# Side-chain swaps in a minibinder against a bacterial cyclophilin-like domain

The target is a bacterial cyclophilin-like domain-containing protein.

Target sequence: MDIRFIFDDKTVSATLENNEITRDFIEQLPLTFALEDYAQTEKIAYLPRKLITTNAPKGSKGMRGDISYYAPWGNLVVFYKDFGFANGLIHLGEINEGLERFTRGGNLTVTIEVAE

Starting binder sequence: QTPREEAQQIVDDVKEDLRAGRISREEGIRRLREARRILEESGDESEEASSLLFYIRHMIFHLERQ

In silico complex, binder last:
Amino acid sequence: MDIRFIFDDKTVSATLENNEITRDFIEQLPLTFALEDYAQTEKIAYLPRKLITTNAPKGSKGMRGDISYYAPWGNLVVFYKDFGFANGLIHLGEINEGLERFTRGGNLTVTIEVAE
Amino acid sequence: QTPREEAQQIVDDVKEDLRAGRISREEGIRRLREARRILEESGDESEEASSLLFYIRHMIFHLERQ
């Protein structure tokens, strides 16, 4: 299941897993917000509504290129460097190509929408 | 008390103190930064430590946006 991140100068494609959680995420798209940097490892934004995570694994590893949801705070996470394992971190999918666009400092205004 | 246990205790106390109105948001952030430092300096690479570090990072982020 494909989505895209639309920046002012570039569009970056991503592929989501196909499960109940990612379908719930898709239902909120399109979304426009600022992705904020934390620890030079990840870009983060709160979702307007928390995802339904009833059947999610306990946690997952945050790996470079991953798109994840962090259940404790209800935020989308895009990793551009590896972090490691975290309880409550739920893998949604991965960036296909163009991950470097997420490595710029500061806030990144982006629109996320379904691509197919 | 291990560094991870010390950091966890700080997090638990901050959560309760914020909930009860005993400390400010800014004081909570300062204490969470100390907990983060304790974990980062410990070298603990366990899943428990990385999970707590990630939680602390996101809690700080959350508080900074209020």

All structures here are models, and every gain, loss or tie is a computed estimate, not a measurement.

## The later turns of binder helix 3

Step 1 is Met59Phe + Phe61Trp. On the binder's third helix, Met59 rests on target Trp73, and Phe61 on target Glu36, Ile44 and Tyr46. The variant is predicted to bind more tightly and becomes the working design. Phe59 stays on Trp73, while Trp61 hydrogen-bonds to Glu36 and extends its packing to target Tyr38, Ala45 and Asn75. The larger indole ring and its NH donor plausibly help, though neither swap is tested alone.

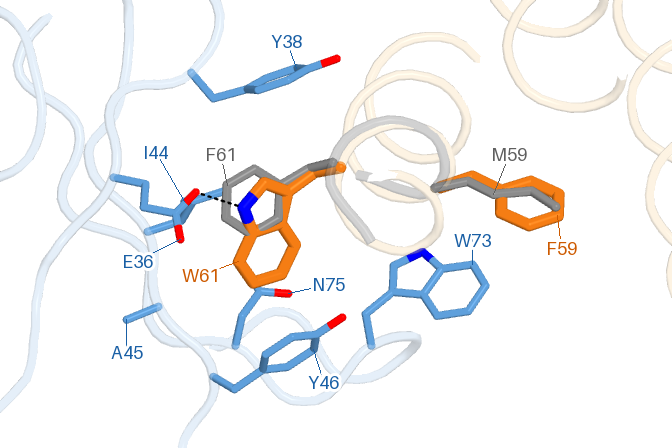
Phe61Trp and Met59Phe near target Glu36, Tyr46 and Trp73, with old side chains gray, new ones orange and target residues blue. Each close-up shows one of several predicted models, with close polar atoms joined by dashes; the text follows the consensus of the predictions, so the two can differ.

## The centre of the interface and its flanks

Step 2 combines Phe54Tyr + His58Arg + Trp61Phe. Binder Phe54 sits among target Glu42, Tyr70, Phe79, Phe83, Ala86 and Leu89, His58 hydrogen-bonds to target Glu42 and Asn75, and Trp61 to Glu36. This design comes out behind in the prediction. Tyr54 gains a bond to Glu42, but Arg58 loses its own and bonds to target Tyr46 and Asn75. Phe61 cannot donate a hydrogen bond and covers less surface, which may add to the cost.

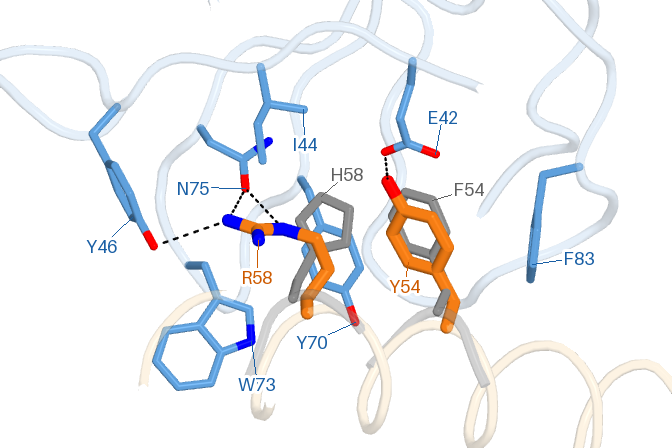
Phe54Tyr and His58Arg with target Glu42, Tyr46, Tyr70 and Asn75.

Step 3 makes Arg57Gln + His58Asp + Arg65Val. Binder Arg57 lies against target Tyr38, Ala39 and Phe83, His58 bonds to Glu42, and Arg65 forms a salt bridge with Glu36. A much weaker binder is expected. Gln57 leaves Phe83, Asp58 loses target Glu42 and Ile44, and Val65 hardly reaches the target. Placing a carboxylate near Glu42 while removing two positive charges probably suits this acidic surface poorly.

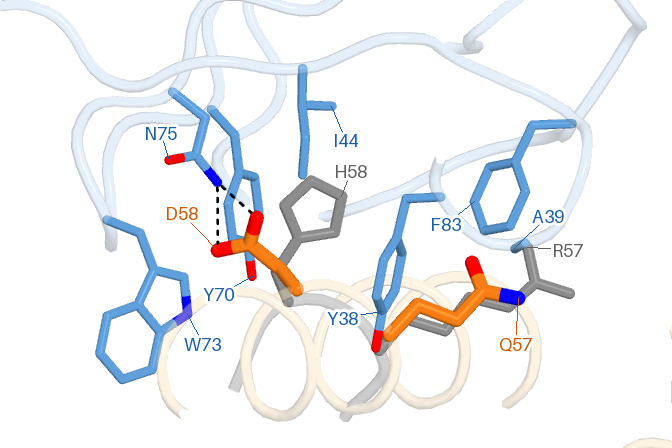
His58Asp and Arg57Gln beside target Tyr38, Tyr70, Trp73 and Asn75.

Step 4 tries Arg36Lys + Phe54Arg + Trp61Tyr. Arg36, on binder helix 2, hydrogen-bonds to target Tyr38, Phe54 fills the largely aromatic pocket, and Trp61 spans the target patch around Ile44. The result is far inferior by the score. Lys36 has no stable contact, and Tyr61 keeps the Glu36 bond but covers less. Arg54 forms a salt bridge with Glu42 yet loses target Phe79 and Leu89, suggesting that a charge pair cannot replace deep hydrophobic packing.

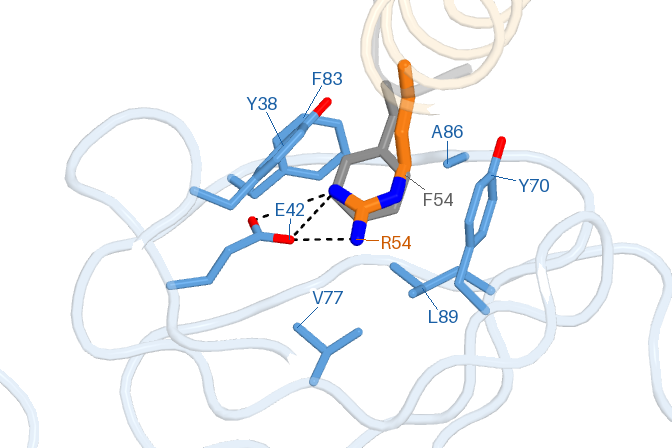
Phe54Arg among target Glu42, Tyr70, Phe83 and Leu89.

In step 5, Ser50Lys + Arg57Glu + Ile60Leu, binder Ser50 starts out bonded to the backbone of target Phe85, Arg57 rests on Tyr38, Ala39 and Phe83, and Ile60 grazes Tyr38. Binding is predicted to be much weaker. Lys50 loses the bond, Glu57 keeps only Tyr38, and Leu60 makes no lasting contact. Binder Ser51 also loses its backbone bond to Phe85, so a long side chain at 50 may disturb this close approach.

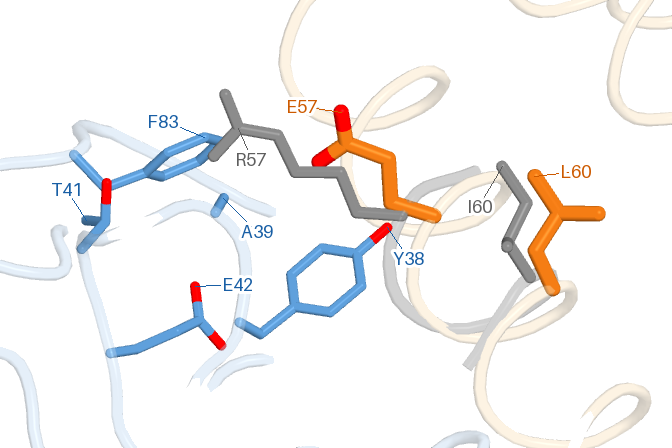
Arg57Glu and Ile60Leu near target Tyr38, Ala39 and Glu42.

Step 6, Ile60Phe + Arg65Asn, replaces a binder residue that only brushes target Tyr38 and another that pairs with Glu36 and leans on Tyr46. The variant is expected to be a weaker binder. Phe60 adds no real packing, and Asn65 barely reaches either partner, so the lost salt bridge is the likelier cause.

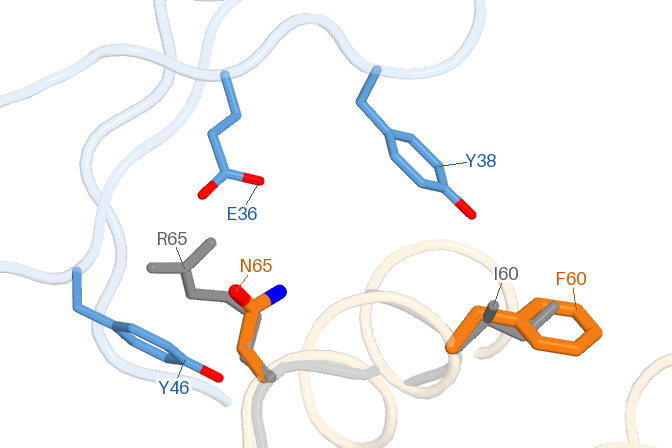
Arg65Asn and Ile60Phe with target Glu36, Tyr38 and Tyr46.

## The aromatic pocket and its rim

Step 7 brings Glu47Trp + Phe54Tyr + Tyr55His + Arg57Gln. Binder Glu47 touches target Phe85, Phe54 occupies the pocket, Tyr55 packs against target Pro72 and Trp73, and Arg57 against Tyr38, Ala39 and Phe83. The prediction puts this design far behind. Trp47 finds no new partner, while Tyr54 retains the pocket and bonds to Glu42. His55 bonds to target Tyr70 but leaves Pro72 and Trp73, and Gln57 keeps only Tyr38, so thinner packing at the rim may be responsible.

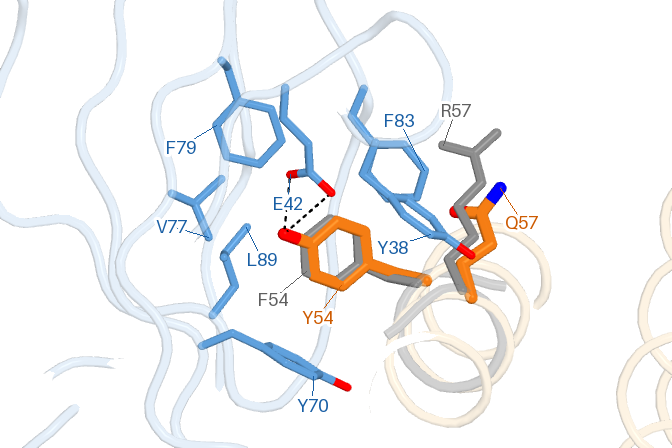
Phe54Tyr and Arg57Gln with target Tyr38, Glu42, Tyr70 and Phe83.

Step 8, Phe54Val + Tyr55Trp, alters the binder's pocket residue and its neighbour on target Pro72 and Trp73. The pair is predicted to bind far more weakly. The model yields no reliable placement, so new contacts cannot be read. Valine is probably too short for the pocket, although the bulkier Trp55 could contribute.

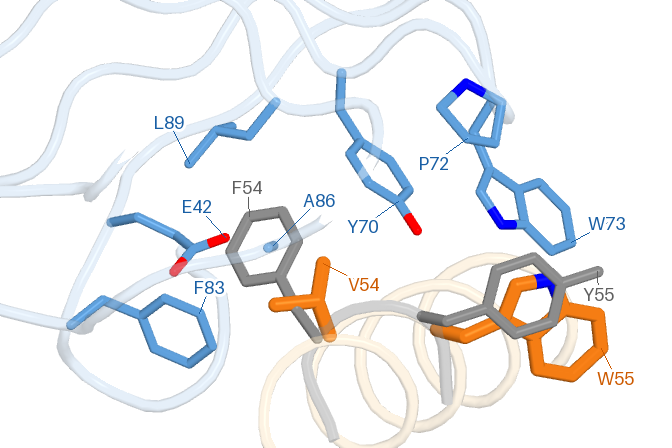
Phe54Val and Tyr55Trp near target Tyr70, Pro72, Trp73 and Phe83.

Step 9 is Leu53Ala + Arg57Leu, at two binder positions that lean on target Phe83. The prediction is about level, and the working design stays. Both new residues largely withdraw from Phe83, but Leu57 holds target Tyr38 and Ala39, and binder Trp61 and Glu64 gain hydrogen bonds to Tyr38. Position 57 apparently does not require a positive charge.

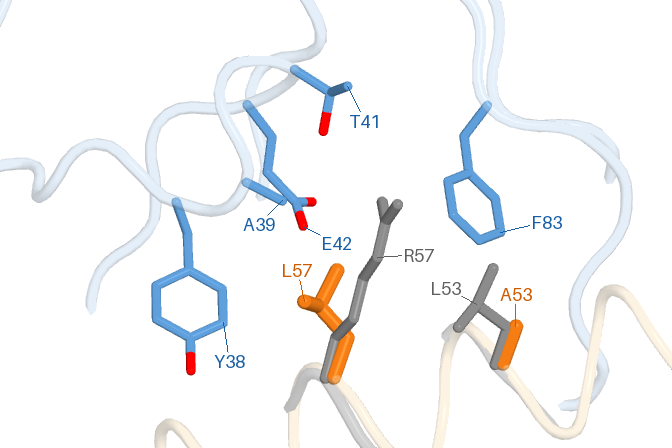
Arg57Leu and Leu53Ala beside target Tyr38, Ala39 and Phe83.

Step 10 makes Glu47Asp + Leu53Ile, where the binder meets target Phe85 and Phe83 respectively. The score is essentially unchanged, and neither swap is kept. Both contacts persist, as might be expected of similar side chains at the edge of an interface.

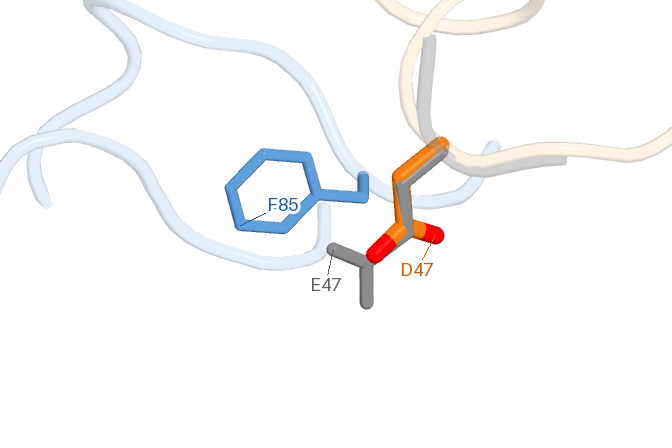
Glu47Asp next to target Phe85.

Step 11 combines Asp44Glu + Phe54Tyr + Arg57Met + Arg65His. Binder Asp44 lies in a loop without stable target contact, Phe54 fills the pocket, Arg57 rests on Tyr38, Ala39 and Phe83, and Arg65 pairs with Glu36. The variant comes out ahead in the prediction and becomes the working design. Glu44 remains unengaged, Met57 packs on Tyr38, and His65 hydrogen-bonds to Glu36. Tyr54 keeps the pocket contacts while donating a hydrogen bond to Glu42. That is an attractive explanation, but Tyr54 also appears in two losing variants and cannot take sole credit.

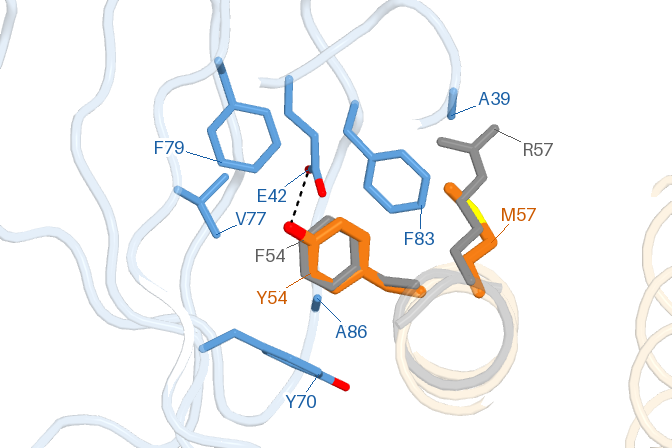
Phe54Tyr and Arg57Met with target Ala39, Glu42, Tyr70 and Phe83.

Step 12 tries Glu41Gly + Tyr55Arg. Glu41, on binder helix 2, has no consistent target partner, while Tyr55 lies on target Pro72 and Trp73 and shares a backbone hydrogen bond with Tyr70. Predicted binding is about the same, so the working design stands. Gly41 stays clear of the target, and Arg55 merely grazes Tyr70. Binder Met57 gains Phe83 and His58 gains a backbone bond with Trp73, perhaps offsetting the lost ring.

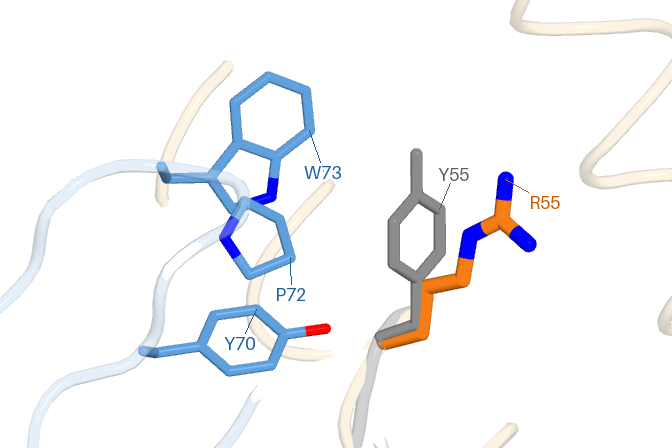
Tyr55Arg beside target Tyr70, Pro72 and Trp73.

## The patch around target Glu36 and Tyr46

Step 13 is Glu47Arg + Leu53Phe + Trp61Thr + His65Asn. Binder Glu47 and Leu53 touch target Phe85 and Phe83, Trp61 covers the patch, and both Trp61 and His65 bond to Glu36. This variant is expected to be a much weaker binder. Arg47 and Phe53 keep their partners and Asn65 still bonds to Glu36, but Thr61 reaches only Tyr38, and binder His62 loses its bond to Tyr46. Removing the indole seems the main cost.

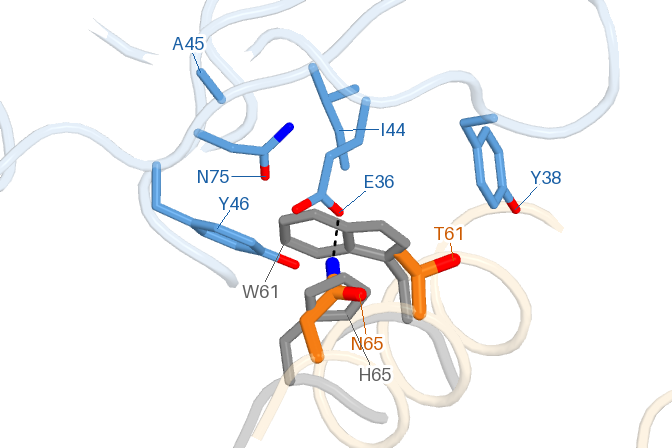
Trp61Thr and His65Asn with target Glu36, Tyr38, Ile44 and Tyr46.

Step 14 introduces Ser50Tyr + Met57Asn + Phe59Tyr + Trp61Phe. These binder residues respectively bond to the backbone of target Phe85, rest on Tyr38, rest on Trp73 and cover the patch. By the score, the design is greatly inferior. Tyr59 holds Trp73, but Tyr50 and Asn57 scarcely meet their partners, and Phe61 retains only Tyr38 and Ile44. The penalty probably reflects losses all along the helix.

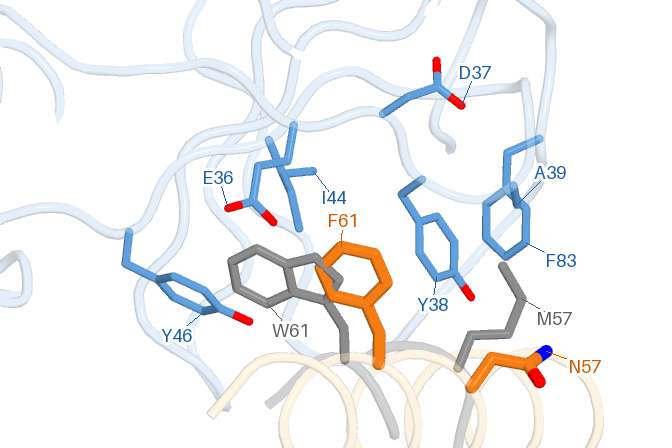
Trp61Phe and Met57Asn near target Glu36, Tyr38, Ile44 and Tyr46.

## Outer positions and the rim at target Trp73

Step 15 makes Arg19Glu + Arg36Lys + Tyr55Arg. Binder Arg19, on helix 1, and Arg36 have no stable target contact at this point, and Tyr55 lies on target Pro72 and Trp73. The design is predicted to bind more tightly and becomes the working design. Glu19 and Lys36 stay off the target, while Arg55 brings much the same rearrangement as in step 12. That step was neutral, so the contacts do not explain this gain.

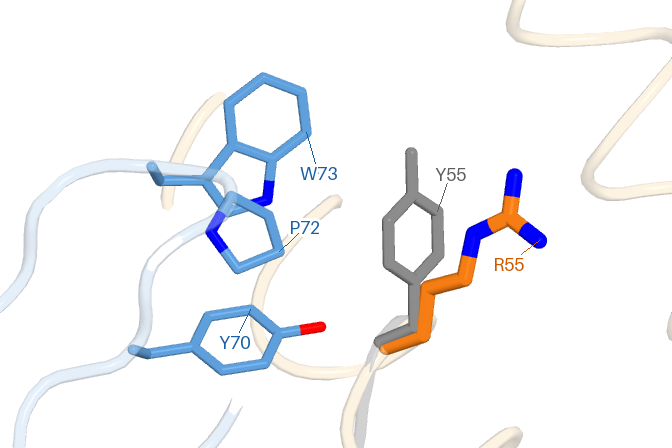
Tyr55Arg with target Tyr70, Pro72 and Trp73.

## The target's Phe85 strand and the pocket

Step 16 is Ser51Ala + His58Tyr. Binder Ser51 packs on target Ala86 and hydrogen-bonds to the backbones of Phe85 and Asn87, while His58 bonds to Glu42 and packs on Tyr38 and Tyr70. The variant comes out far behind in the prediction, with no dependable binding position. Alanine lacks serine's hydroxyl and tyrosine may crowd the histidine's site, but their effects cannot be separated.

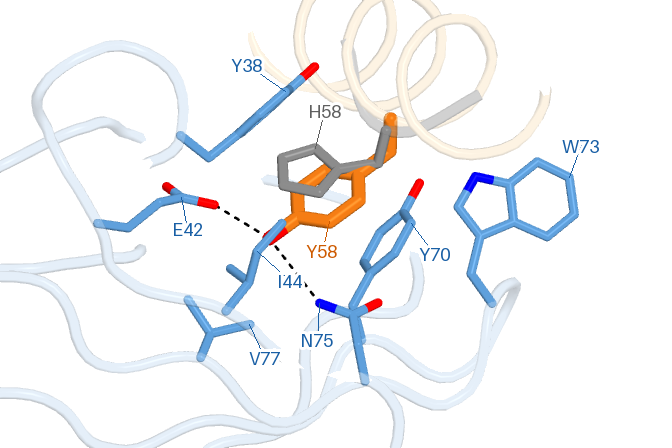
His58Tyr among target Tyr38, Glu42, Tyr70 and Trp73.

Step 17, Ser51Gly + Tyr54Phe, changes the binder serine on the target's Phe85 strand and the tyrosine bonded to Glu42. Much weaker binding is predicted. Gly51 barely meets the strand, binder Ser50 loses its bond there, and Phe54 stays in the pocket without Glu42. Earlier working designs tolerate Phe54, so suspicion falls more on glycine, which also tends to destabilize helices.

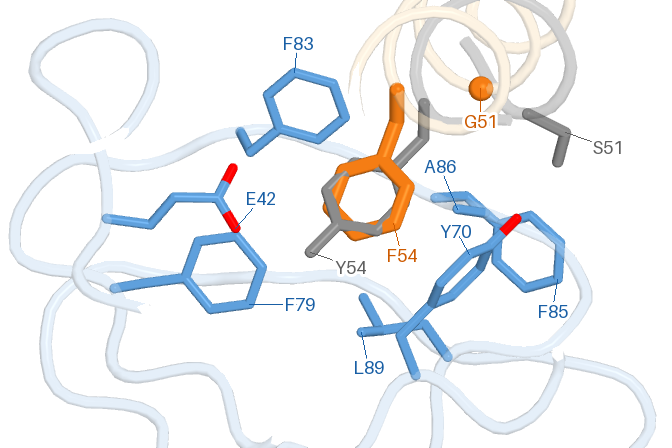
Tyr54Phe and Ser51Gly with target Glu42, Phe79, Phe85 and Ala86.

Step 18 tries Tyr54Lys + Phe59Trp, replacing the binder's pocket ring and the ring on target Trp73. A far weaker binder is expected, and the model cannot place it with confidence. Lysine probably fills the pocket poorly and would bury a charge, echoing Arg54, though Trp59 may share the blame.

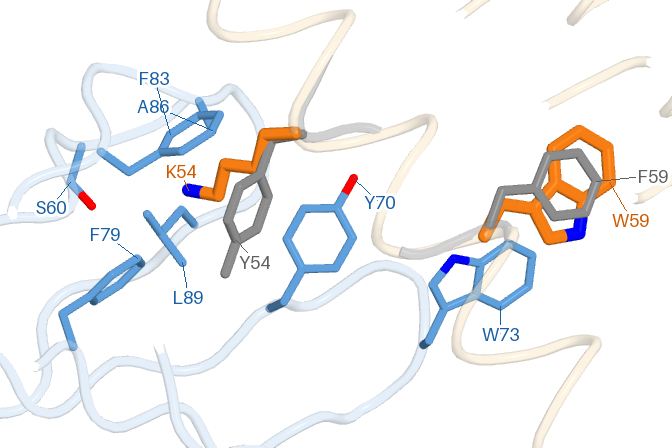
Tyr54Lys and Phe59Trp, overlaid on the working design's pose, with target Tyr70, Trp73, Phe79 and Phe83.

## The resulting complex

The best design overall comes from step 15 and carries Arg19Glu + Arg36Lys + Asp44Glu + Phe54Tyr + Tyr55Arg + Arg57Met + Met59Phe + Phe61Trp + Arg65His. It is predicted to bind far more tightly than the starting design, with a confidently modelled interface.

Final binder sequence: QTPREEAQQIVDDVKEDLEAGRISREEGIRRLREAKRILEESGEESEEASSLLYRIMHFIWHLEHQ

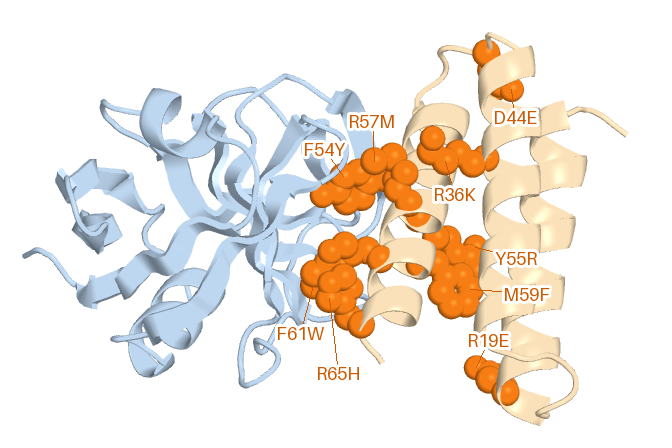
The final complex, with the target pale blue, the binder pale orange and side chains that differ from the start as orange spheres.

## What the target asks of a binder

The predictions favor a helix anchored by aromatic residues at binder positions 54 and 61. Tyr54 fills the pocket of target Tyr70, Phe79, Phe83, Ala86 and Leu89 while bonding to Glu42, and phenylalanine also fits. Trp61 covers target Tyr38, Ile44, Ala45 and Tyr46 while bonding to Glu36.

Around these anchors, the models favor small hydroxyl-bearing serines at binder 50 and 51 against the target's Phe85 strand, His58 toward Glu42, and histidine or arginine at 65 toward Glu36. Methionine, leucine or arginine at 57 suits target Tyr38, and Phe59 and His62 rest on target Trp73. Binder positions 47, 53 and 55 appear more tolerant.

The predictions argue against small or charged residues at 54, anything smaller than tryptophan at 61, bulk at 50, glutamine, asparagine or glutamate at 57, and replacing Ser51 or His58. Because every step combines swaps, these preferences are inferences from recurring patterns.